Minibinder substitutions against a Bacteroidota DUF4625 domain-containing protein

This site posed the problem of covering a few greasy side chains among many charged and polar ones. The target, a DUF4625 domain-containing protein from Bacteroidota, presented strands and loops crowded with carboxylates and histidines, all of which cost energy to strip of water. All structures and binding outcomes here were computational estimates, and none was measured.

Target sequence: MKRKTMASIFFMTLPILILSCKKEKADTEKPAIKMNSPTEDAEYKAGETIVFNATFTDNIALSEYDIDIHNGAGHGHGRMMGVWAIEISGELSGIMHIIKKEINIPNDADTGTYHMIVNALDKAGNEAEFEEIDFKIIL

Starting binder, a helical minibinder of 72 residues: QKNYSKKQIREIVAKMRKKNGGGVNFEETREMVKSMKTIRMRLLLLFLLAGYAPSEEARKRLMELAKEVSSQ

Each variant was made from, and compared with, the baseline, meaning the best design up to that point. Substituted positions always belong to the binder, and the residues they touch belong to the target.

A50->H enlarged an alanine in helix 3 that only grazed target H70. Bearing this substitution, the binder was predicted to bind far less strongly. No reliable bound structure emerged, and one possibility is that an imidazole ring did not fit where a methyl group had.

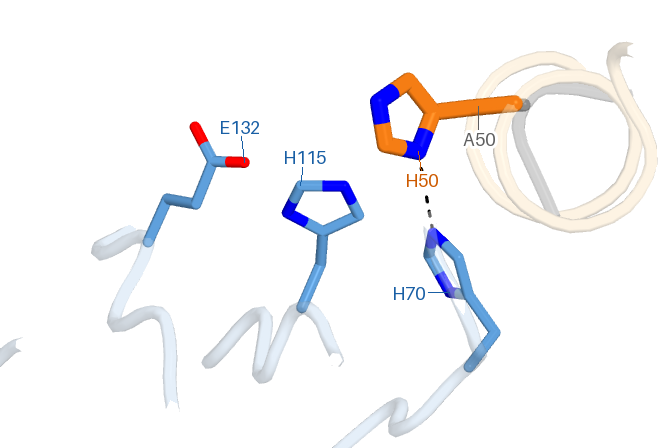
A50->H beside target H70, H115 and E132, with the old side chain gray, the new one orange and target residues blue, as in all close-ups. Dashes in these pictures mark polar contacts in a single prediction; the description keeps to bonds found in a majority of the models.

R10->K and R40->L were made together. R10, in helix 1, had formed a salt bridge with target E87, while R40, in helix 3, had lain against target E64 and paired with both E64 and D66. Versus the baseline, this variant was predicted to be much the weaker binder. Its placement was uncertain. Leucine cannot pair with carboxylates and lysine has less reach than arginine, so either change could have contributed.

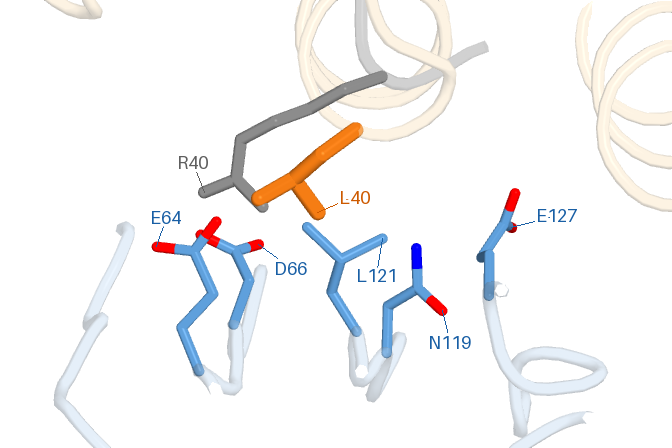
R40->L with target E64, D66, N119, L121 and E127.

L43->A shortened a helix 3 leucine that brushed target N119, E127 and F130. Predicted affinity after the substitution was sharply reduced. The complex could not be modelled with confidence. Such light contacts hardly explained the loss, though leucine may have filled space at the interface or supported neighboring binder side chains.

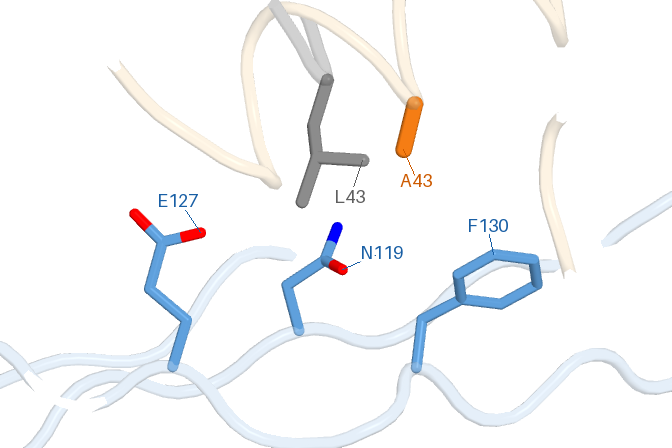
L43->A with target N119, E127 and F130.

R40->K and F47->H altered both the arginine paired with target E64 and D66 and a helix 3 phenylalanine resting on target I117 and F130. Against the baseline, the variant lost heavily on computed affinity. No dependable binding mode was found. Lysine kept the charge without the broad guanidinium group, and histidine put a polar ring on a greasy patch, but their effects could not be separated.

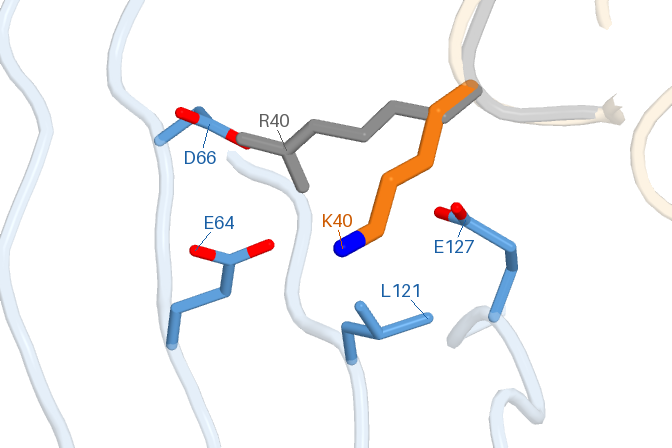
R40->K with target E64, D66, L121 and E127, the variant laid onto the earlier design's pose.

G51->R added a long, positive side chain in helix 3, where glycine had made only glancing contact with target H70 and N71. With this substitution, the binder was expected to bind more strongly, and it became the baseline. R51 formed salt bridges with target D68 and E87 and lay against H70 and E87. Elsewhere, binder Q72 gained a backbone hydrogen bond to target K30, and R40 stopped packing against E64. The gain probably came from reaching carboxylates that glycine could not.

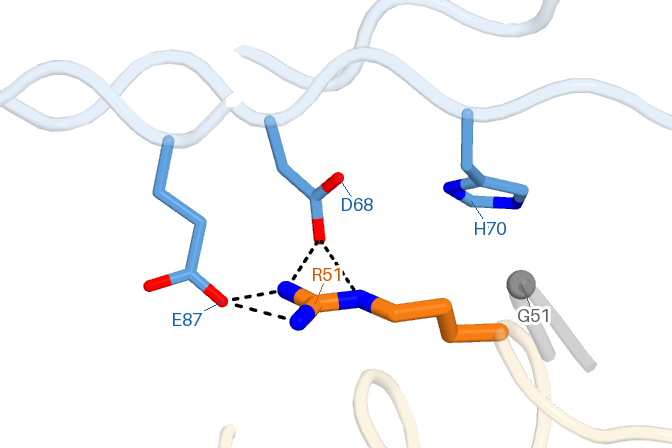
G51->R with target D68, H70 and E87.

R51->M exchanged that arginine, with its hold on target D68, E87 and H70, for a long but neutral side chain. Compared with the baseline, the variant was predicted to be the weaker binder. Methionine still rested on H70, but the salt bridges were gone, as was the bond from binder Q72 to target K30. This suggested that charge mattered here, beyond simply filling space.

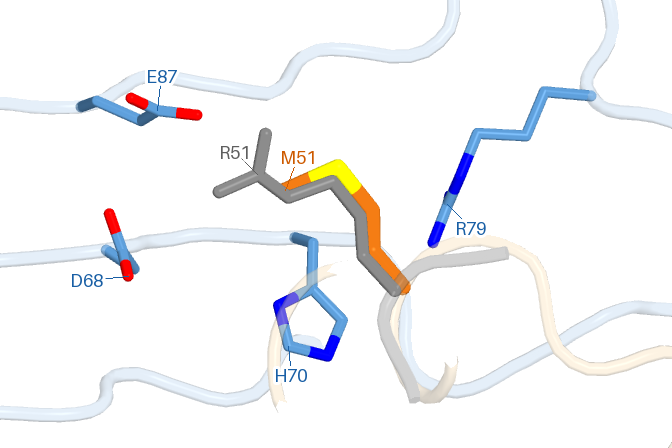
R51->M with target D68, H70, R79 and E87.

L44->R and K67->R came as a pair. L44, in helix 3, had no lasting target contact, and K67, in helix 4, lay on target F130. Modelled affinity improved, and both substitutions entered the baseline. R44 likewise made no lasting contact, while R67 kept the packing and added a hydrogen bond to the F130 backbone. That bond was a plausible cause, although extra positive charge at 44 might also have suited the acidic target.

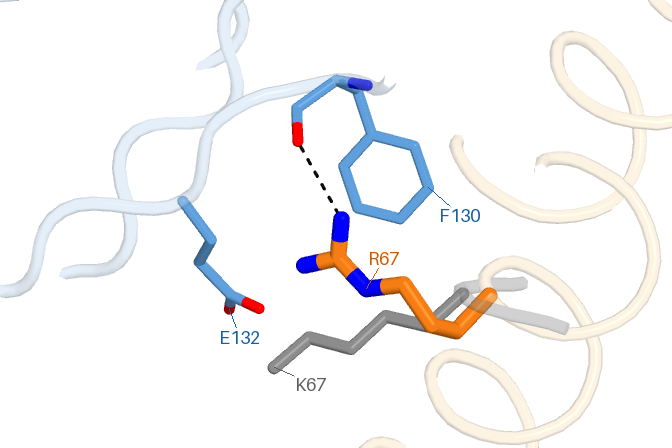
K67->R with target F130 and E132.

R40->Y was combined with S70->K. In this baseline, R40 paired with target E64, D66 and E127 and packed against L121 and E127. Binder S70, in helix 4, touched target F130 and made a backbone hydrogen bond to K30. The variant lost to the baseline on predicted affinity by a wide margin, and had no trustworthy bound structure. Tyrosine removed a charge from an acidic cluster and lysine added one near target K30, so either might have done harm.

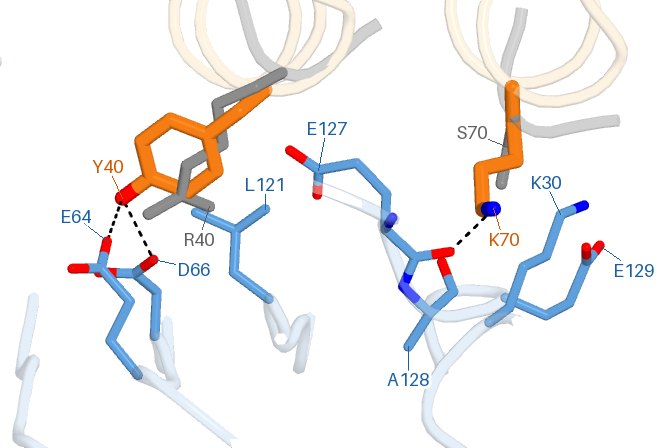
R40->Y and S70->K with target K30, E64, D66, L121, E127, A128 and E129.

F47->I replaced the ring on target I117 and F130 with a branched aliphatic group. Bearing it, the binder was predicted to bind with about the same strength, and the baseline kept F47. Isoleucine packed on I117 and D68 and no longer on F130. An aromatic ring appeared dispensable as long as the side chain stayed nonpolar and reasonably bulky.

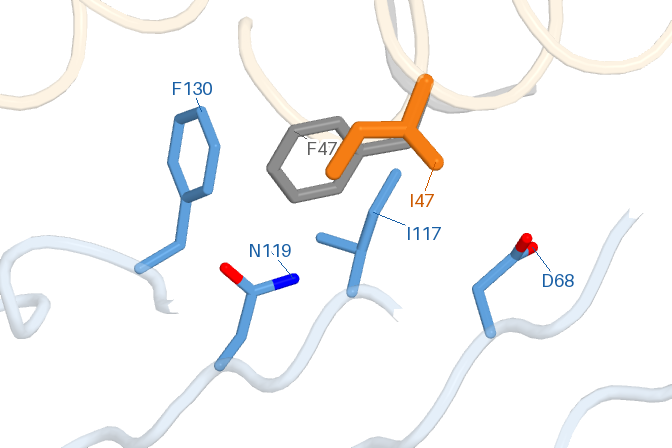
F47->I with target D68, I117, N119 and F130.

R67->Q put a neutral amide in place of the arginine that lay on target F130 and bonded to its backbone. Versus the baseline, this was the weaker binder in the predictions. Glutamine retained the packing but lacked the hydrogen bond, which suggested that arginine's reach, and perhaps its charge, had been useful.

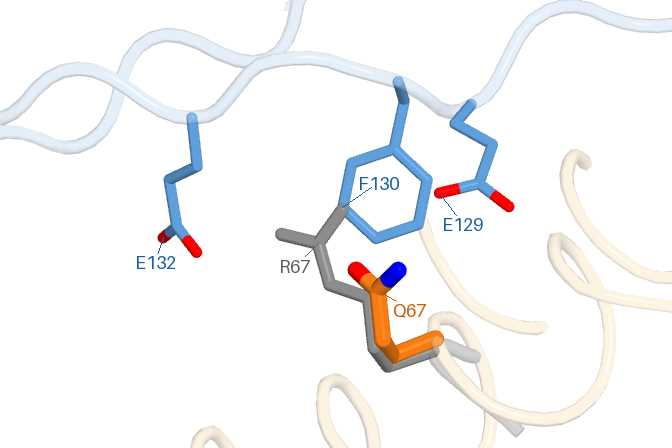
R67->Q with target E129, F130 and E132.

F47->S and E56->D were introduced together. F47 had covered target I117 and F130, and E56, in helix 4, had touched target G72 and hydrogen-bonded to H115. Computed affinity fell steeply. S47 bonded to target D68 but left the greasy patch, D56 had no consistent contact, and binder R67 lost its bond to the F130 backbone. The new polar contact apparently could not offset these losses, and neither substitution could be blamed alone.

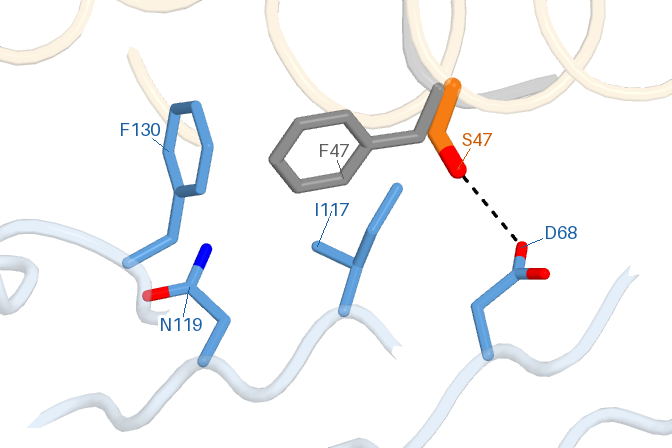
F47->S with target D68, I117, N119 and F130.

F47->Y added a hydroxyl to the ring lying on target I117 and F130. Against the baseline, the variant lost badly on predicted affinity. Tyrosine touched the same residues, and binder R40 no longer packed on target E127, a change that hardly accounted for the size of the drop. The hydroxyl may have been crowded or buried without a partner.

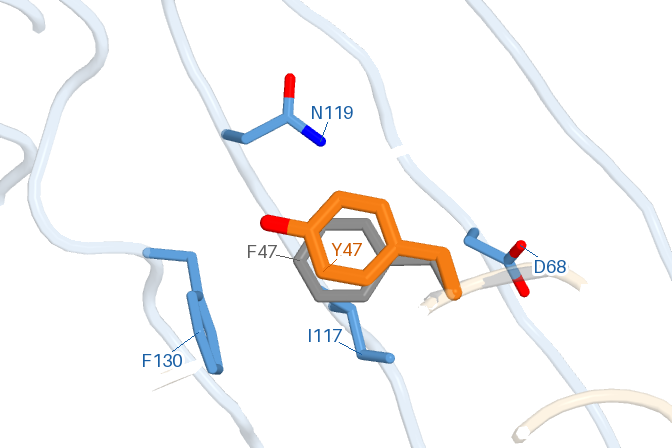
F47->Y with target D68, I117, N119 and F130.

R67->D reversed the charge of the residue that packed on target F130 and bonded to its backbone. With this substitution, the binder was expected to bind far less strongly. It could not be placed convincingly on the target. Aspartate's short side chain cannot donate such a bond and was probably repelled by nearby target E132, which would explain why it fared worse than glutamine.

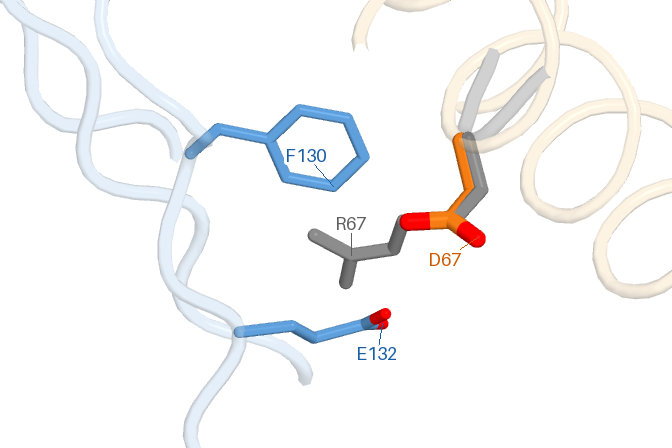
R67->D with target F130 and E132, the variant laid onto the earlier design's pose.

K6->F changed a helix 1 lysine that formed a salt bridge with target E87. Relative to the baseline, the variant was modelled as the weaker binder. Phenylalanine found no lasting contact. Binder R51 regained a salt bridge with E87 that had lapsed in the baseline, but this seemingly did not make up for losing the lysine.

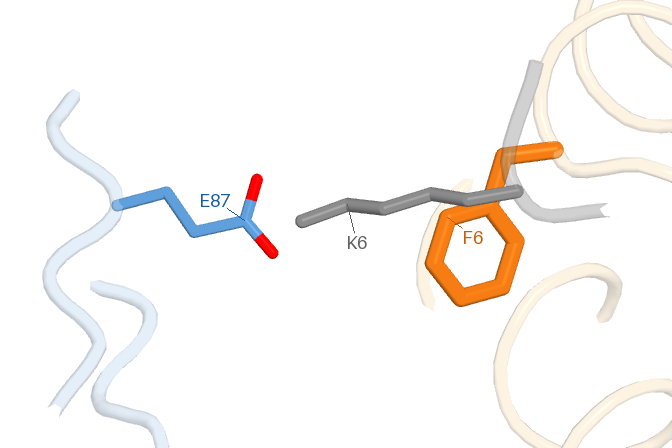
K6->F with target E87.

R59->K kept the charge of a helix 4 arginine that hydrogen-bonded to target H70 and H115, packed on H115 and paired with E132. Predicted affinity was greatly reduced. Lysine touched H70, G72 and H115 but made none of those polar bonds. Binder R67 took up E132, while R40 lost its salt bridges to target D66 and E127. The flat guanidinium, able to bond in several directions at once, seemed to matter more than charge alone.

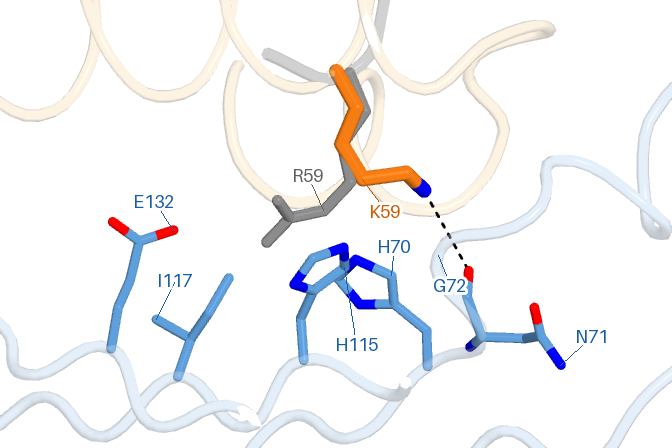
R59->K with target H70, N71, G72, H115, I117 and E132.

S70->N lengthened the binder serine that touched target F130 and made a backbone hydrogen bond to K30. Against the baseline, the variant won on computed affinity and was carried forward. Asparagine kept those contacts and hydrogen-bonded to the backbone of target A128 and F130, while binder R51 again paired with target E87. The amide probably matched the loop's exposed backbone better than a short hydroxyl had.

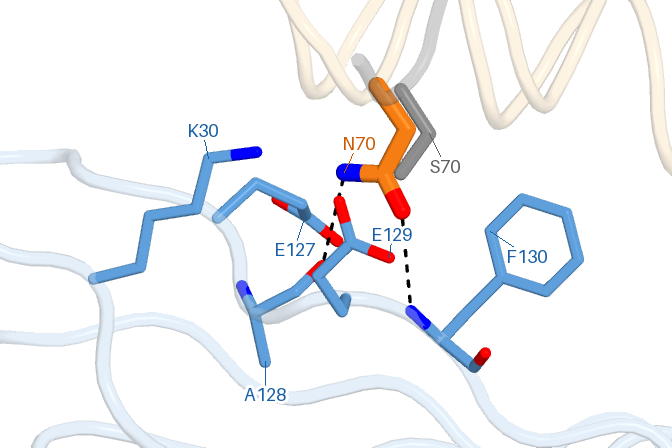
S70->N with target K30, E127, A128, E129 and F130.

R59->S and A66->V both lay in helix 4. R59 had engaged target H70, H115 and E132, and binder A66 had sat against target F130. Bearing both substitutions, the binder was predicted to bind much less strongly. The modelling gave no credible complex. Given the lysine result, removing R59 could have been enough, but valine may also have crowded F130.

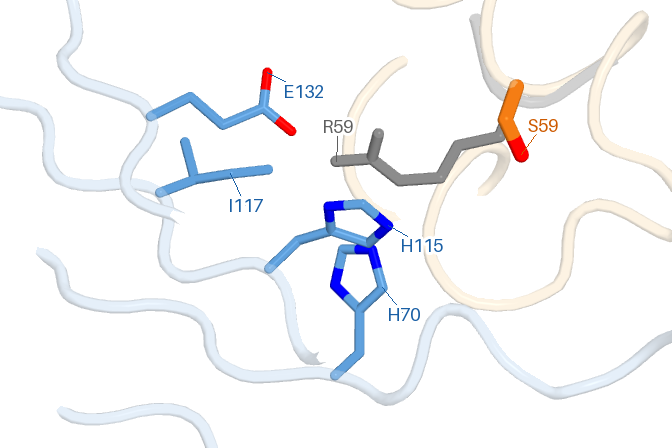
R59->S with target H70, H115, I117 and E132, the variant laid onto the earlier design's pose.

Q8->E added a negative charge at a helix 1 position with no persistent target contact. Versus the baseline, the variant was predicted to be about an equally good binder, and Q8 was retained. Glutamate also stayed clear of the target, presumably too far away for its charge to count.

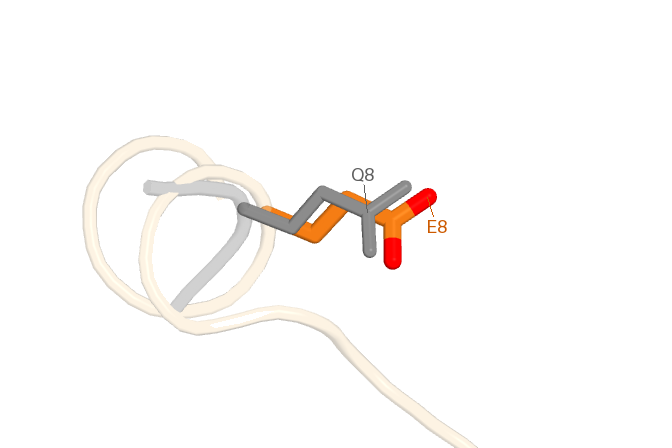
Q8->E, with no target residue close enough to be drawn.

F47->N placed a small amide where phenylalanine now rested on target I117, N119 and F130. Expected affinity after the substitution was far lower. Asparagine only skimmed I117 and N119. Binder R51 lost target E87, and R67 lost its bond to the F130 backbone while gaining a salt bridge to E132. As with the other polar replacements, the greasy patch was probably left without a suitable partner.

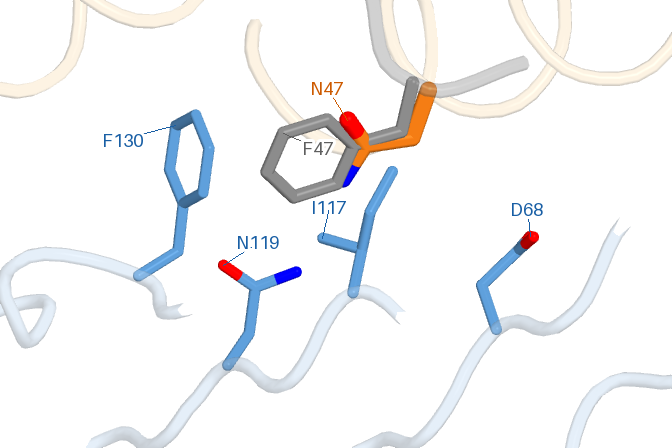
F47->N with target D68, I117, N119 and F130.

The best design overall carried L44->R, G51->R, K67->R and S70->N. It was predicted to bind far better than the starting binder, with a confidently modelled interface.

Final sequence: QKNYSKKQIREIVAKMRKKNGGGVNFEETREMVKSMKTIRMRLRLLFLLARYAPSEEARKRLMELAREVNSQ

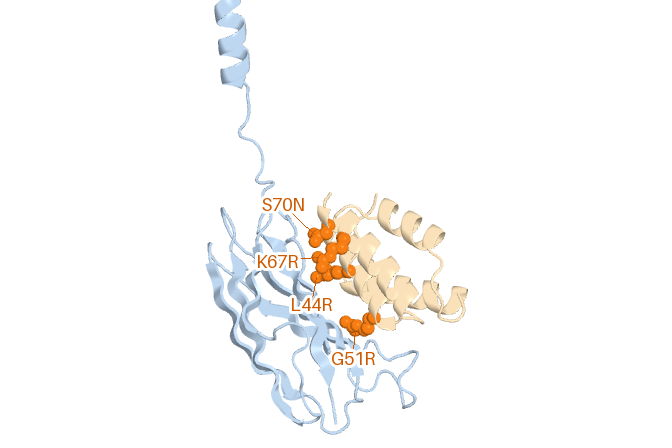
The whole final complex, with the target pale blue, the binder pale orange and the side chains that differ from the start as orange spheres.

The predictions favored a nonpolar center ringed by positive charges and hydrogen-bond donors. Target I117 and F130 were best served by phenylalanine or isoleucine at binder position 47, with leucine kept at 43. Binder M63 and A66 completed that center, though M63 was never varied and A66 never alone.

Around it, the predictions favored arginine at binder position 51 for target D68 and E87, at 59 for H70, H115 and E132, and at 67 for the F130 backbone. Lysine at 6 suited target E87, and asparagine at 70 suited the backbone of A128 and F130. Arginine at 40, facing target E64, D66 and E127, also looked worth keeping, although it was only ever replaced alongside another residue.

The changes to avoid, on these predictions, were polar groups at 47, even tyrosine's hydroxyl, along with histidine at 50, alanine at 43, lysine at 59, loss of positive charge at 6, 51 or 67, and especially aspartate at 67.